A tryptophan on a short helix marked the binding site of the target, a lipocalin-like domain-containing protein from Gammaproteobacteria. The binder was a 112-residue nanobody, numbered sequentially rather than by an antibody scheme. All structures and effects on binding were computed, and none was measured.

Target sequence: MKANDLYGTWRLRSFKHTVLESGIESNIMGNQPQGAITFTQDHCVTVIITAERQHQIAENETDIREKLLYENMMAYMGRFVLHDDLCDFYIDIAWKPAWVGLQLQRKITLQDDILTIDTLPQLGIDGKRITAKLVWQKQPTPSL

Starting nanobody: EVQLVESGGGLVQAGGSLRLSCVASGIDFSDLILAWYRQPPGNERDWVATIFTNGTLYADSVKGRFTVSRDNAKNTLYLQMNSLEPEDTATYYCWDYWKQIWGQGTLVTVSS

Folding the sequences together gives this model.
Amino acid sequence: MKANDLYGTWRLRSFKHTVLESGIESNIMGNQPQGAITFTQDHCVTVIITAERQHQIAENETDIREKLLYENMMAYMGRFVLHDDLCDFYIDIAWKPAWVGLQLQRKITLQDDILTIDTLPQLGIDGKRITAKLVWQKQPTPSL
Amino acid sequence: EVQLVESGGGLVQAGGSLRLSCVASGIDFSDLILAWYRQPPGNERDWVATIFTNGTLYADSVKGRFTVSRDNAKNTLYLQMNSLEPEDTATYYCWDYWKQIWGQGTLVTVSS
């Protein structure tokens, strides 16, 4: 797989976590998450993800609402380097300051217009090992 | 540079208490997720507790006996350990979730 196969914009179709010890999968962004990943020829990658729309919180409950919105999204950009099916993301800008400066390695699989990105196992907040699988679909290129 | 330095380990009798500290440097505390792990002699490293902006999580084995807290002004994570038992003997490590970085550890020995 070459970097040219990645260039463009892809829309998120699913976002799943797996707890390796139990094998339990979950849709941590809901059943219908929204998101886009864009790879550009200057070797940048940009990711925006929002969880499935949440309807139960009124606009006037701002403290709780804002915290939930912040915790149920991702927004970052950086540089990418592709080595066969492994892609390193070097995070330059992120919605959470703790992400800035991370090097995140992903396994990338491309079949037709479907891009699958798997994270390597890492320790979760409860000490269990977690992997994530994100499935993306190529967005049609706008008219010439 | 990111560094985590644990301290406060030592020898304590069963039923006693001990407070561990972890000083974190080079880390942005605004979205920090920090945890305590322990490694009993000859065993794998076990998760103990995690603190994040809006909560805490505890392993079942330590609930009600251990309390994790933080002092953002001092960039310090604490583990208050009460009602200690010999099975709590381990090297205790501080861990940063985002960077996946470990401290050097501090040894706790609980004698009967």

That tryptophan, Trp99, lay with Pro97 and Ala98 in a stretch of the target facing the binder's CDR1 and CDR3. The site also included a helix bearing Tyr70 and Glu71, and a strand and loop running from Gln122 to Gly127.

In the aspartate 28 to tyrosine variant, predicted recognition of the target was better. In CDR1, the aspartate had only grazed target Pro97, whereas the tyrosine packed against it, as aromatic rings often do with proline. Binder Gln100 also gained a hydrogen bond to the backbone of target Leu123. This variant became the current lead.

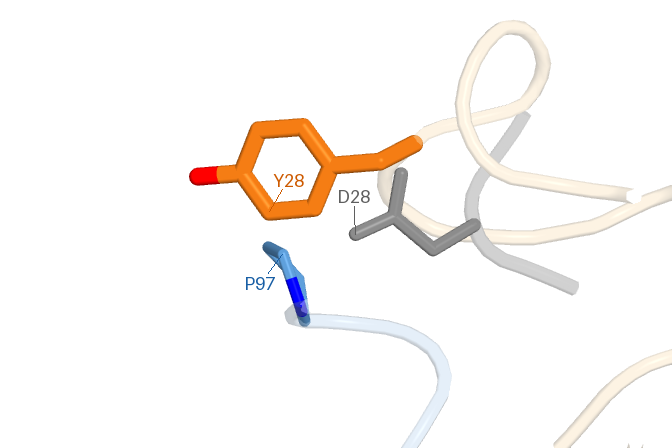
Aspartate 28 to tyrosine beside target Pro97, with the old side chain gray, the new one orange and the target blue. Dashes in these pictures mark polar contacts in a single prediction; the text goes by what most predictions agree on, which may be fewer bonds.

Once tyrosine 28 was changed to proline, the binder was predicted to hold the target more loosely. Proline made no lasting contact, probably lacking the reach to meet target Pro97. New packing between binder Gln100 and target Gln122 did not compensate, and Tyr28 was kept.

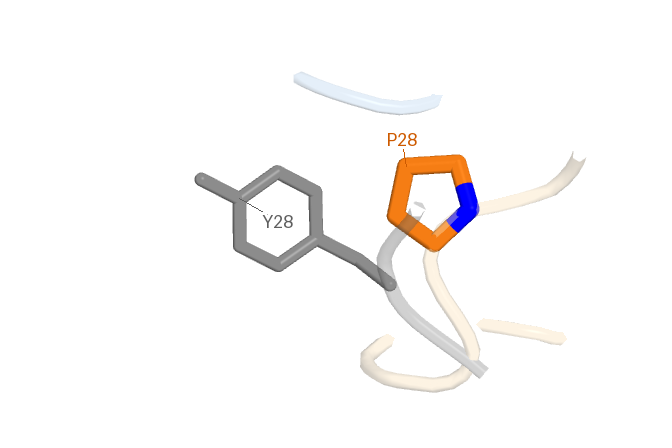
Tyrosine 28 to proline, with the old binder laid onto the new pose and no target residue near enough to draw.

When introduced into CDR2, leucine 57 to tyrosine severely impaired predicted binding. The leucine had packed against target Ile125, but the variant could not be placed reliably on the target. The larger ring may have been too bulky beside this loop, and Leu57 stayed.

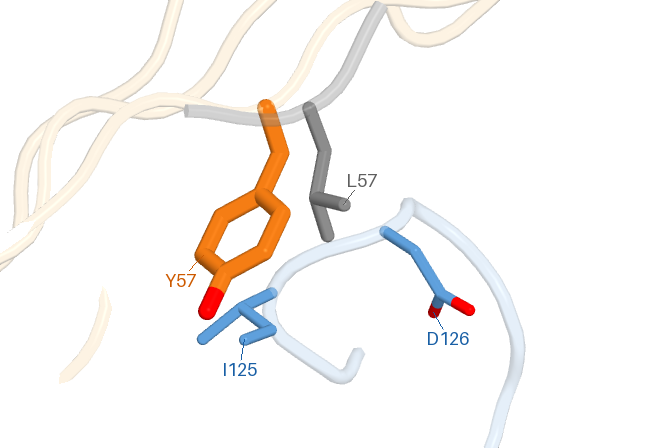
Leucine 57 to tyrosine, with target Ile125 and Asp126.

The modelled grip of the tyrosine 97 to methionine variant loosened. The CDR3 tyrosine had lain against target Gly124 and Ile125, while methionine only brushed these, Leu123 and Ile130. A flexible chain seemed a poor replacement for a flat ring over the exposed backbone of a glycine, and it was discarded.

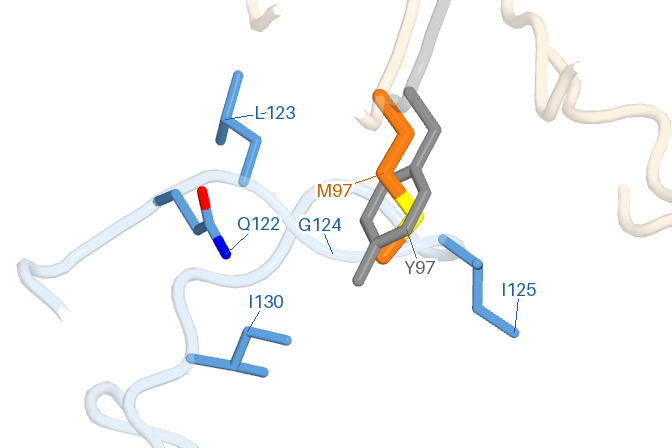
Tyrosine 97 to methionine, with target Gln122, Leu123, Gly124, Ile125 and Ile130.

In the tyrosine 97 to arginine variant, predicted recognition was far poorer. No dependable binding mode replaced the ring's packing on target Gly124 and Ile125. The substitution presumably both removed a fitted surface and brought a charge to a largely nonpolar patch. The current lead was unchanged.

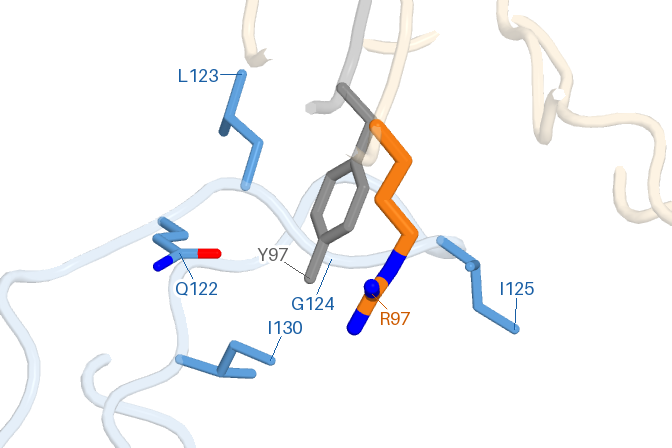
Tyrosine 97 to arginine, with target Gln122 through Ile125 and Ile130.

Once tyrosine 28 to isoleucine and threonine 53 to alanine were introduced together, the binder was expected to bind more loosely. Ile28 lost the packing on target Pro97. In CDR2, Thr53 had hydrogen-bonded to target Glu71 and met Lys67 through both packing and a backbone hydrogen bond, whereas alanine, which has no hydroxyl, kept no stable contact. Either loss could have been responsible, and neither substitution was retained.

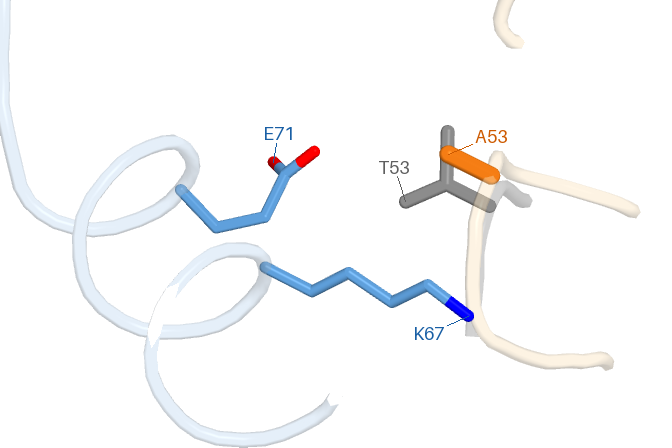
Threonine 53 to alanine, with target Lys67 and Glu71.

Tryptophan 95 to tyrosine, in CDR3, greatly impaired predicted binding and was rejected. The tryptophan had packed on target Leu123, and without it the position of the binder became uncertain. Aromatic character alone was apparently insufficient, perhaps because the broader indole was needed to cover the leucine.

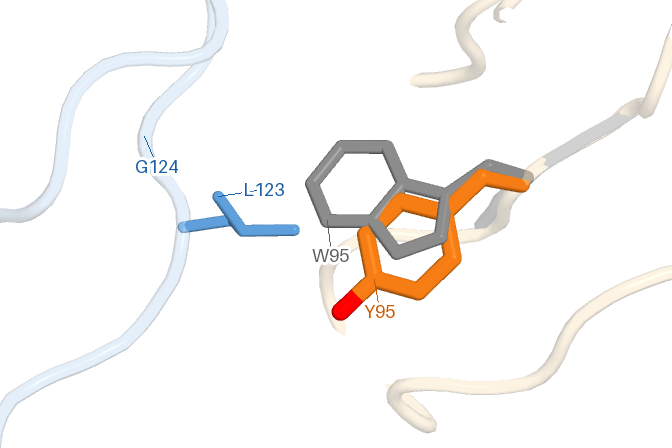
Tryptophan 95 to tyrosine, with the variant laid onto the earlier design's pose beside target Leu123 and Gly124.

The computed grip of the tyrosine 97 to alanine variant loosened sharply, so Tyr97 remained. A methyl group could hardly cover target Gly124 and Ile125 as the ring had, and no reliable complex emerged. Together with the methionine and arginine results, this suggested that the ring itself mattered.

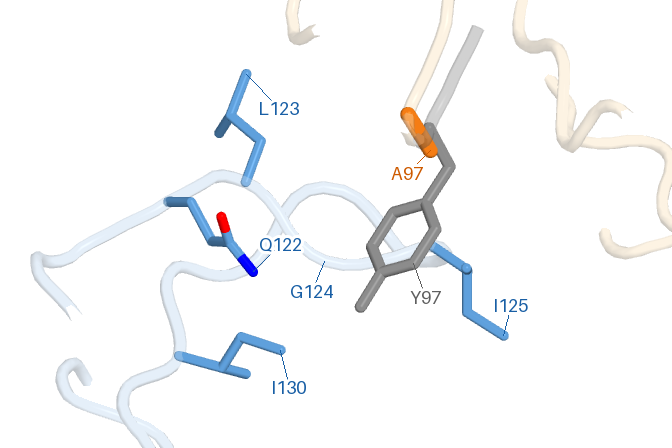
Tyrosine 97 to alanine, with target Gln122 through Ile125 and Ile130.

In the leucine 32 to proline variant, predicted recognition was much poorer, and the current lead stood. The leucine had made only glancing contact with target Ala98, too little to explain why the variant found no settled placement. Proline, which restricts the backbone and lacks an amide hydrogen, may have distorted CDR1.

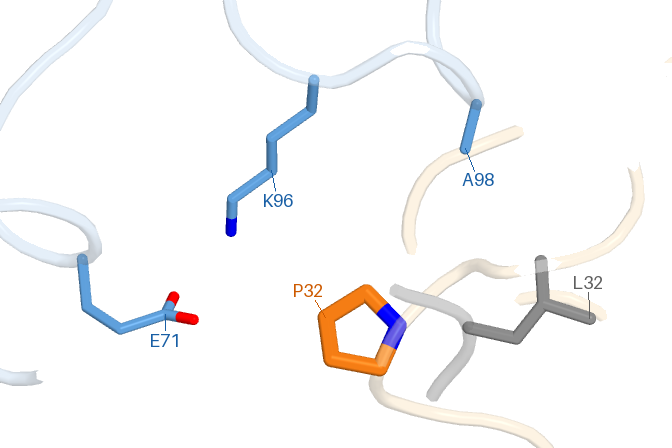
Leucine 32 to proline, with target Glu71, Lys96 and Ala98.

Once aspartate 31 was replaced by asparagine, the binder was predicted to bind far more loosely, with no trustworthy pose. In the current lead, this CDR1 aspartate only skimmed target Tyr70, Pro97 and Ala98, so those contacts offered little explanation. In the starting design, however, it had hydrogen-bonded to Tyr70 and packed on Lys96, hinting that its negative charge suited this spot. Asp31 was kept.

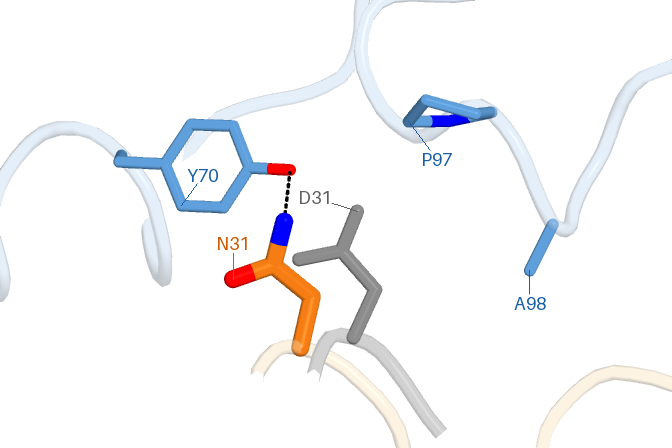
Aspartate 31 to asparagine, with target Tyr70, Pro97 and Ala98.

When introduced together, asparagine 54 to glutamine and tryptophan 98 to tyrosine improved predicted binding. In CDR2, the longer Gln54 added a light touch on target Glu71 to the existing one on Lys67. In CDR3, Tyr98 preserved the tryptophan's packing on target Ala98 and Trp99 and also met Leu102, while binder Phe52 gained packing on target Ile125. The smaller ring may have seated better, but the two substitutions were not tested separately. Both entered the current lead.

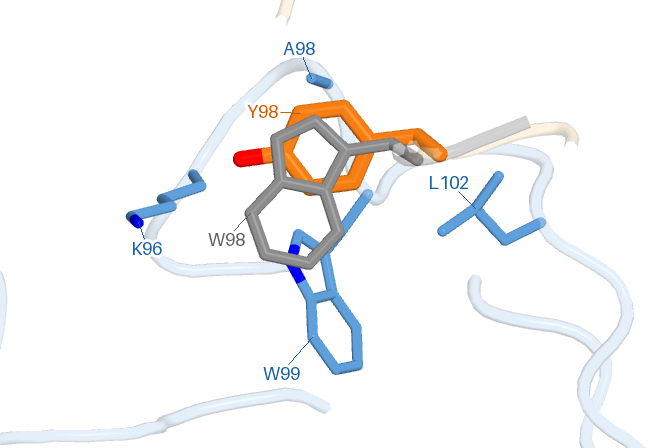
Tryptophan 98 to tyrosine, with target Lys96, Ala98, Trp99 and Leu102.

The predicted grip of the lysine 99 to glutamine variant was essentially unchanged. The CDR3 lysine had grazed target Gly101 and Leu102. Glutamine packed on Leu102, and binder Tyr37 gained contact with target Gly127, without a clear net benefit. The lysine's charge thus seemed to contribute little, and the substitution was not adopted.

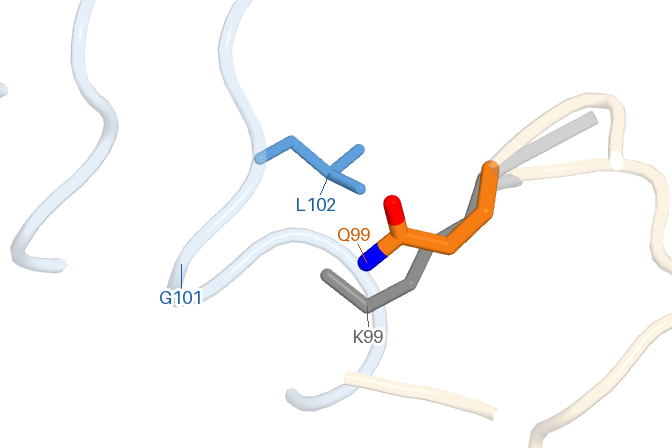
Lysine 99 to glutamine, with target Gly101 and Leu102.

In the lysine 99 to arginine variant, predicted recognition was better. Arginine packed on target Leu102 and hydrogen-bonded to the backbone of Ala98 and Val100. Its guanidinium group can donate to several carbonyls at once, which plausibly set it apart from lysine and glutamine. Binder Asp31 also regained its hydrogen bond to target Tyr70 and packed on Tyr70 and Lys96. This variant became the current lead.

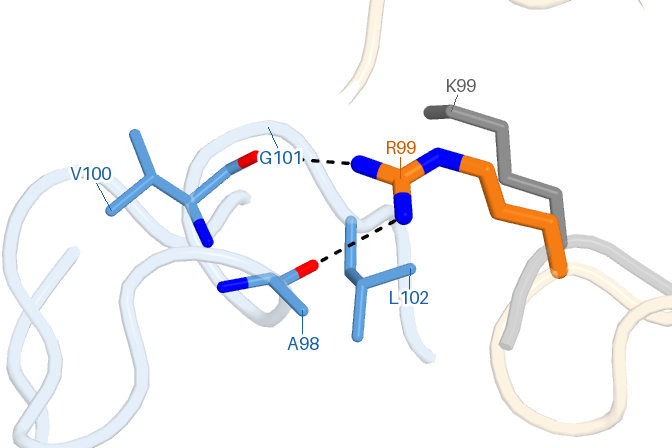
Lysine 99 to arginine, with target Ala98, Val100, Gly101 and Leu102.

Once tyrosine 28 was exchanged for lysine, the binder was expected to hold the target more loosely. Lysine made no persistent contact in place of the packing on target Pro97, and binder Asp31 lost its contacts with target Tyr70 and Lys96. The ring, which was retained, may therefore have helped steady CDR1.

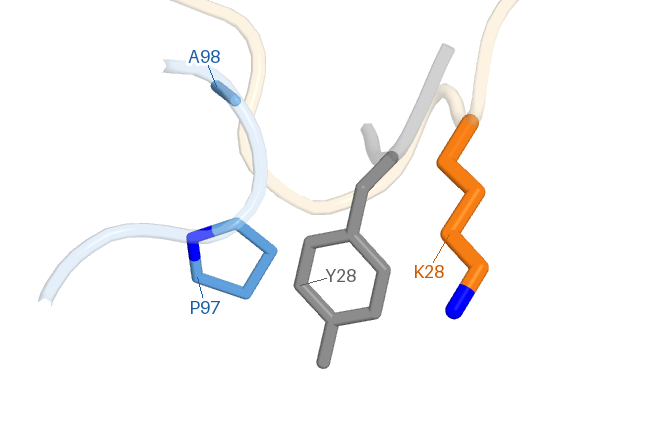
Tyrosine 28 to lysine, with target Pro97 and Ala98.

In combination, aspartate 31 to methionine and tyrosine 97 to arginine severely impaired predicted binding, and both were dropped. Asp31 had engaged target Tyr70 and Lys96, and Tyr97 had hydrogen-bonded to target Gln122 besides covering Gly124 and Ile125. The variant had no convincing placement. Because Arg97 alone had been as disruptive in an earlier lead, the effect of Met31 could not be judged.

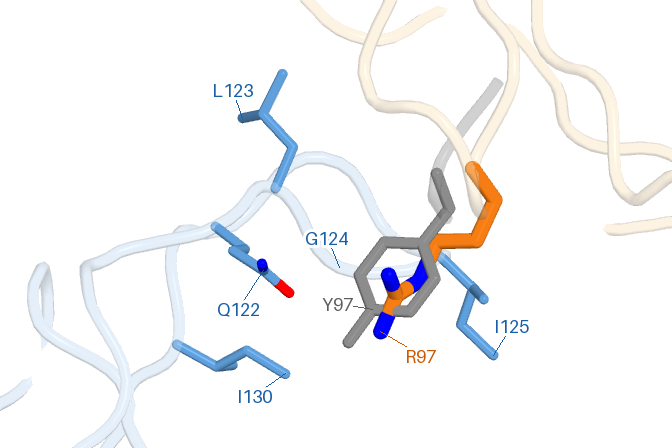
Tyrosine 97 to arginine in the double variant, with target Gln122 through Ile125 and Ile130.

The modelled grip of the leucine 57 to valine variant loosened, and Leu57 was kept. The shorter valine scarcely reached target Ile125, on which leucine had packed. Given the tyrosine result, this position appeared to need a closely matched size.

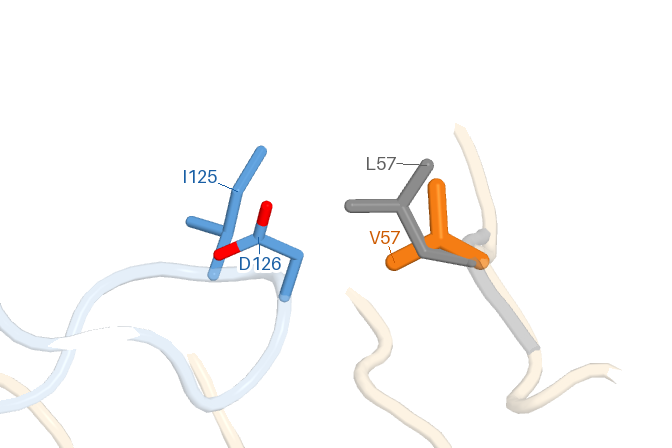
Leucine 57 to valine, with target Ile125 and Asp126.

The best design overall carried aspartate 28 to tyrosine, asparagine 54 to glutamine, tryptophan 98 to tyrosine and lysine 99 to arginine. It was predicted to bind far better than the starting nanobody, although its modelled interface was only moderately certain.

Final nanobody: EVQLVESGGGLVQAGGSLRLSCVASGIYFSDLILAWYRQPPGNERDWVATIFTQGTLYADSVKGRFTVSRDNAKNTLYLQMNSLEPEDTATYYCWDYYRQIWGQGTLVTVSS

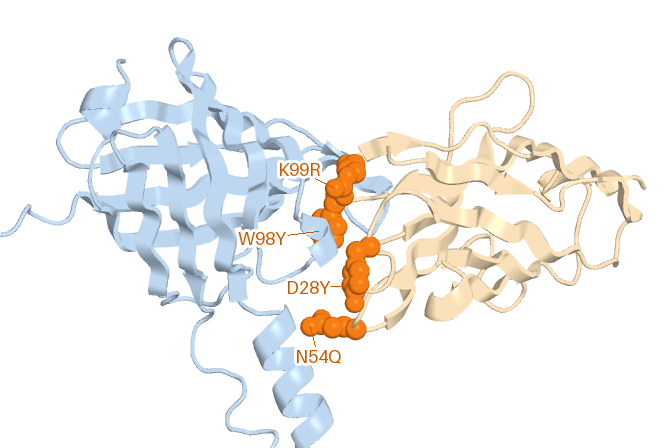
The whole final complex, with the target pale blue, the binder pale orange and the side chains that differ from the start as orange spheres.

Overall, the predictions favored a binder that covered target Leu123, Gly124 and Ile125 with closely fitted side chains: tryptophan at 95, tyrosine at 97 and leucine at 57. Binder Ile33, Tyr37, Trp47, Thr50, Gln100 and Trp102 also met this strand and loop but were never varied. Along target Lys96 to Leu102, the predictions favored an aromatic ring at 28 against Pro97, aspartate at 31 beside Lys96 and Tyr70, and arginine at 99 to bond with the backbone. Binder Tyr98 against target Trp99, and binder Thr53 and Gln54 against target Glu71, belonged to the preferred design, though their effects were never isolated. The predictions argued against giving up the ring at 28 or 97, shrinking residue 95, resizing residue 57, neutralizing residue 31 or placing proline at 32.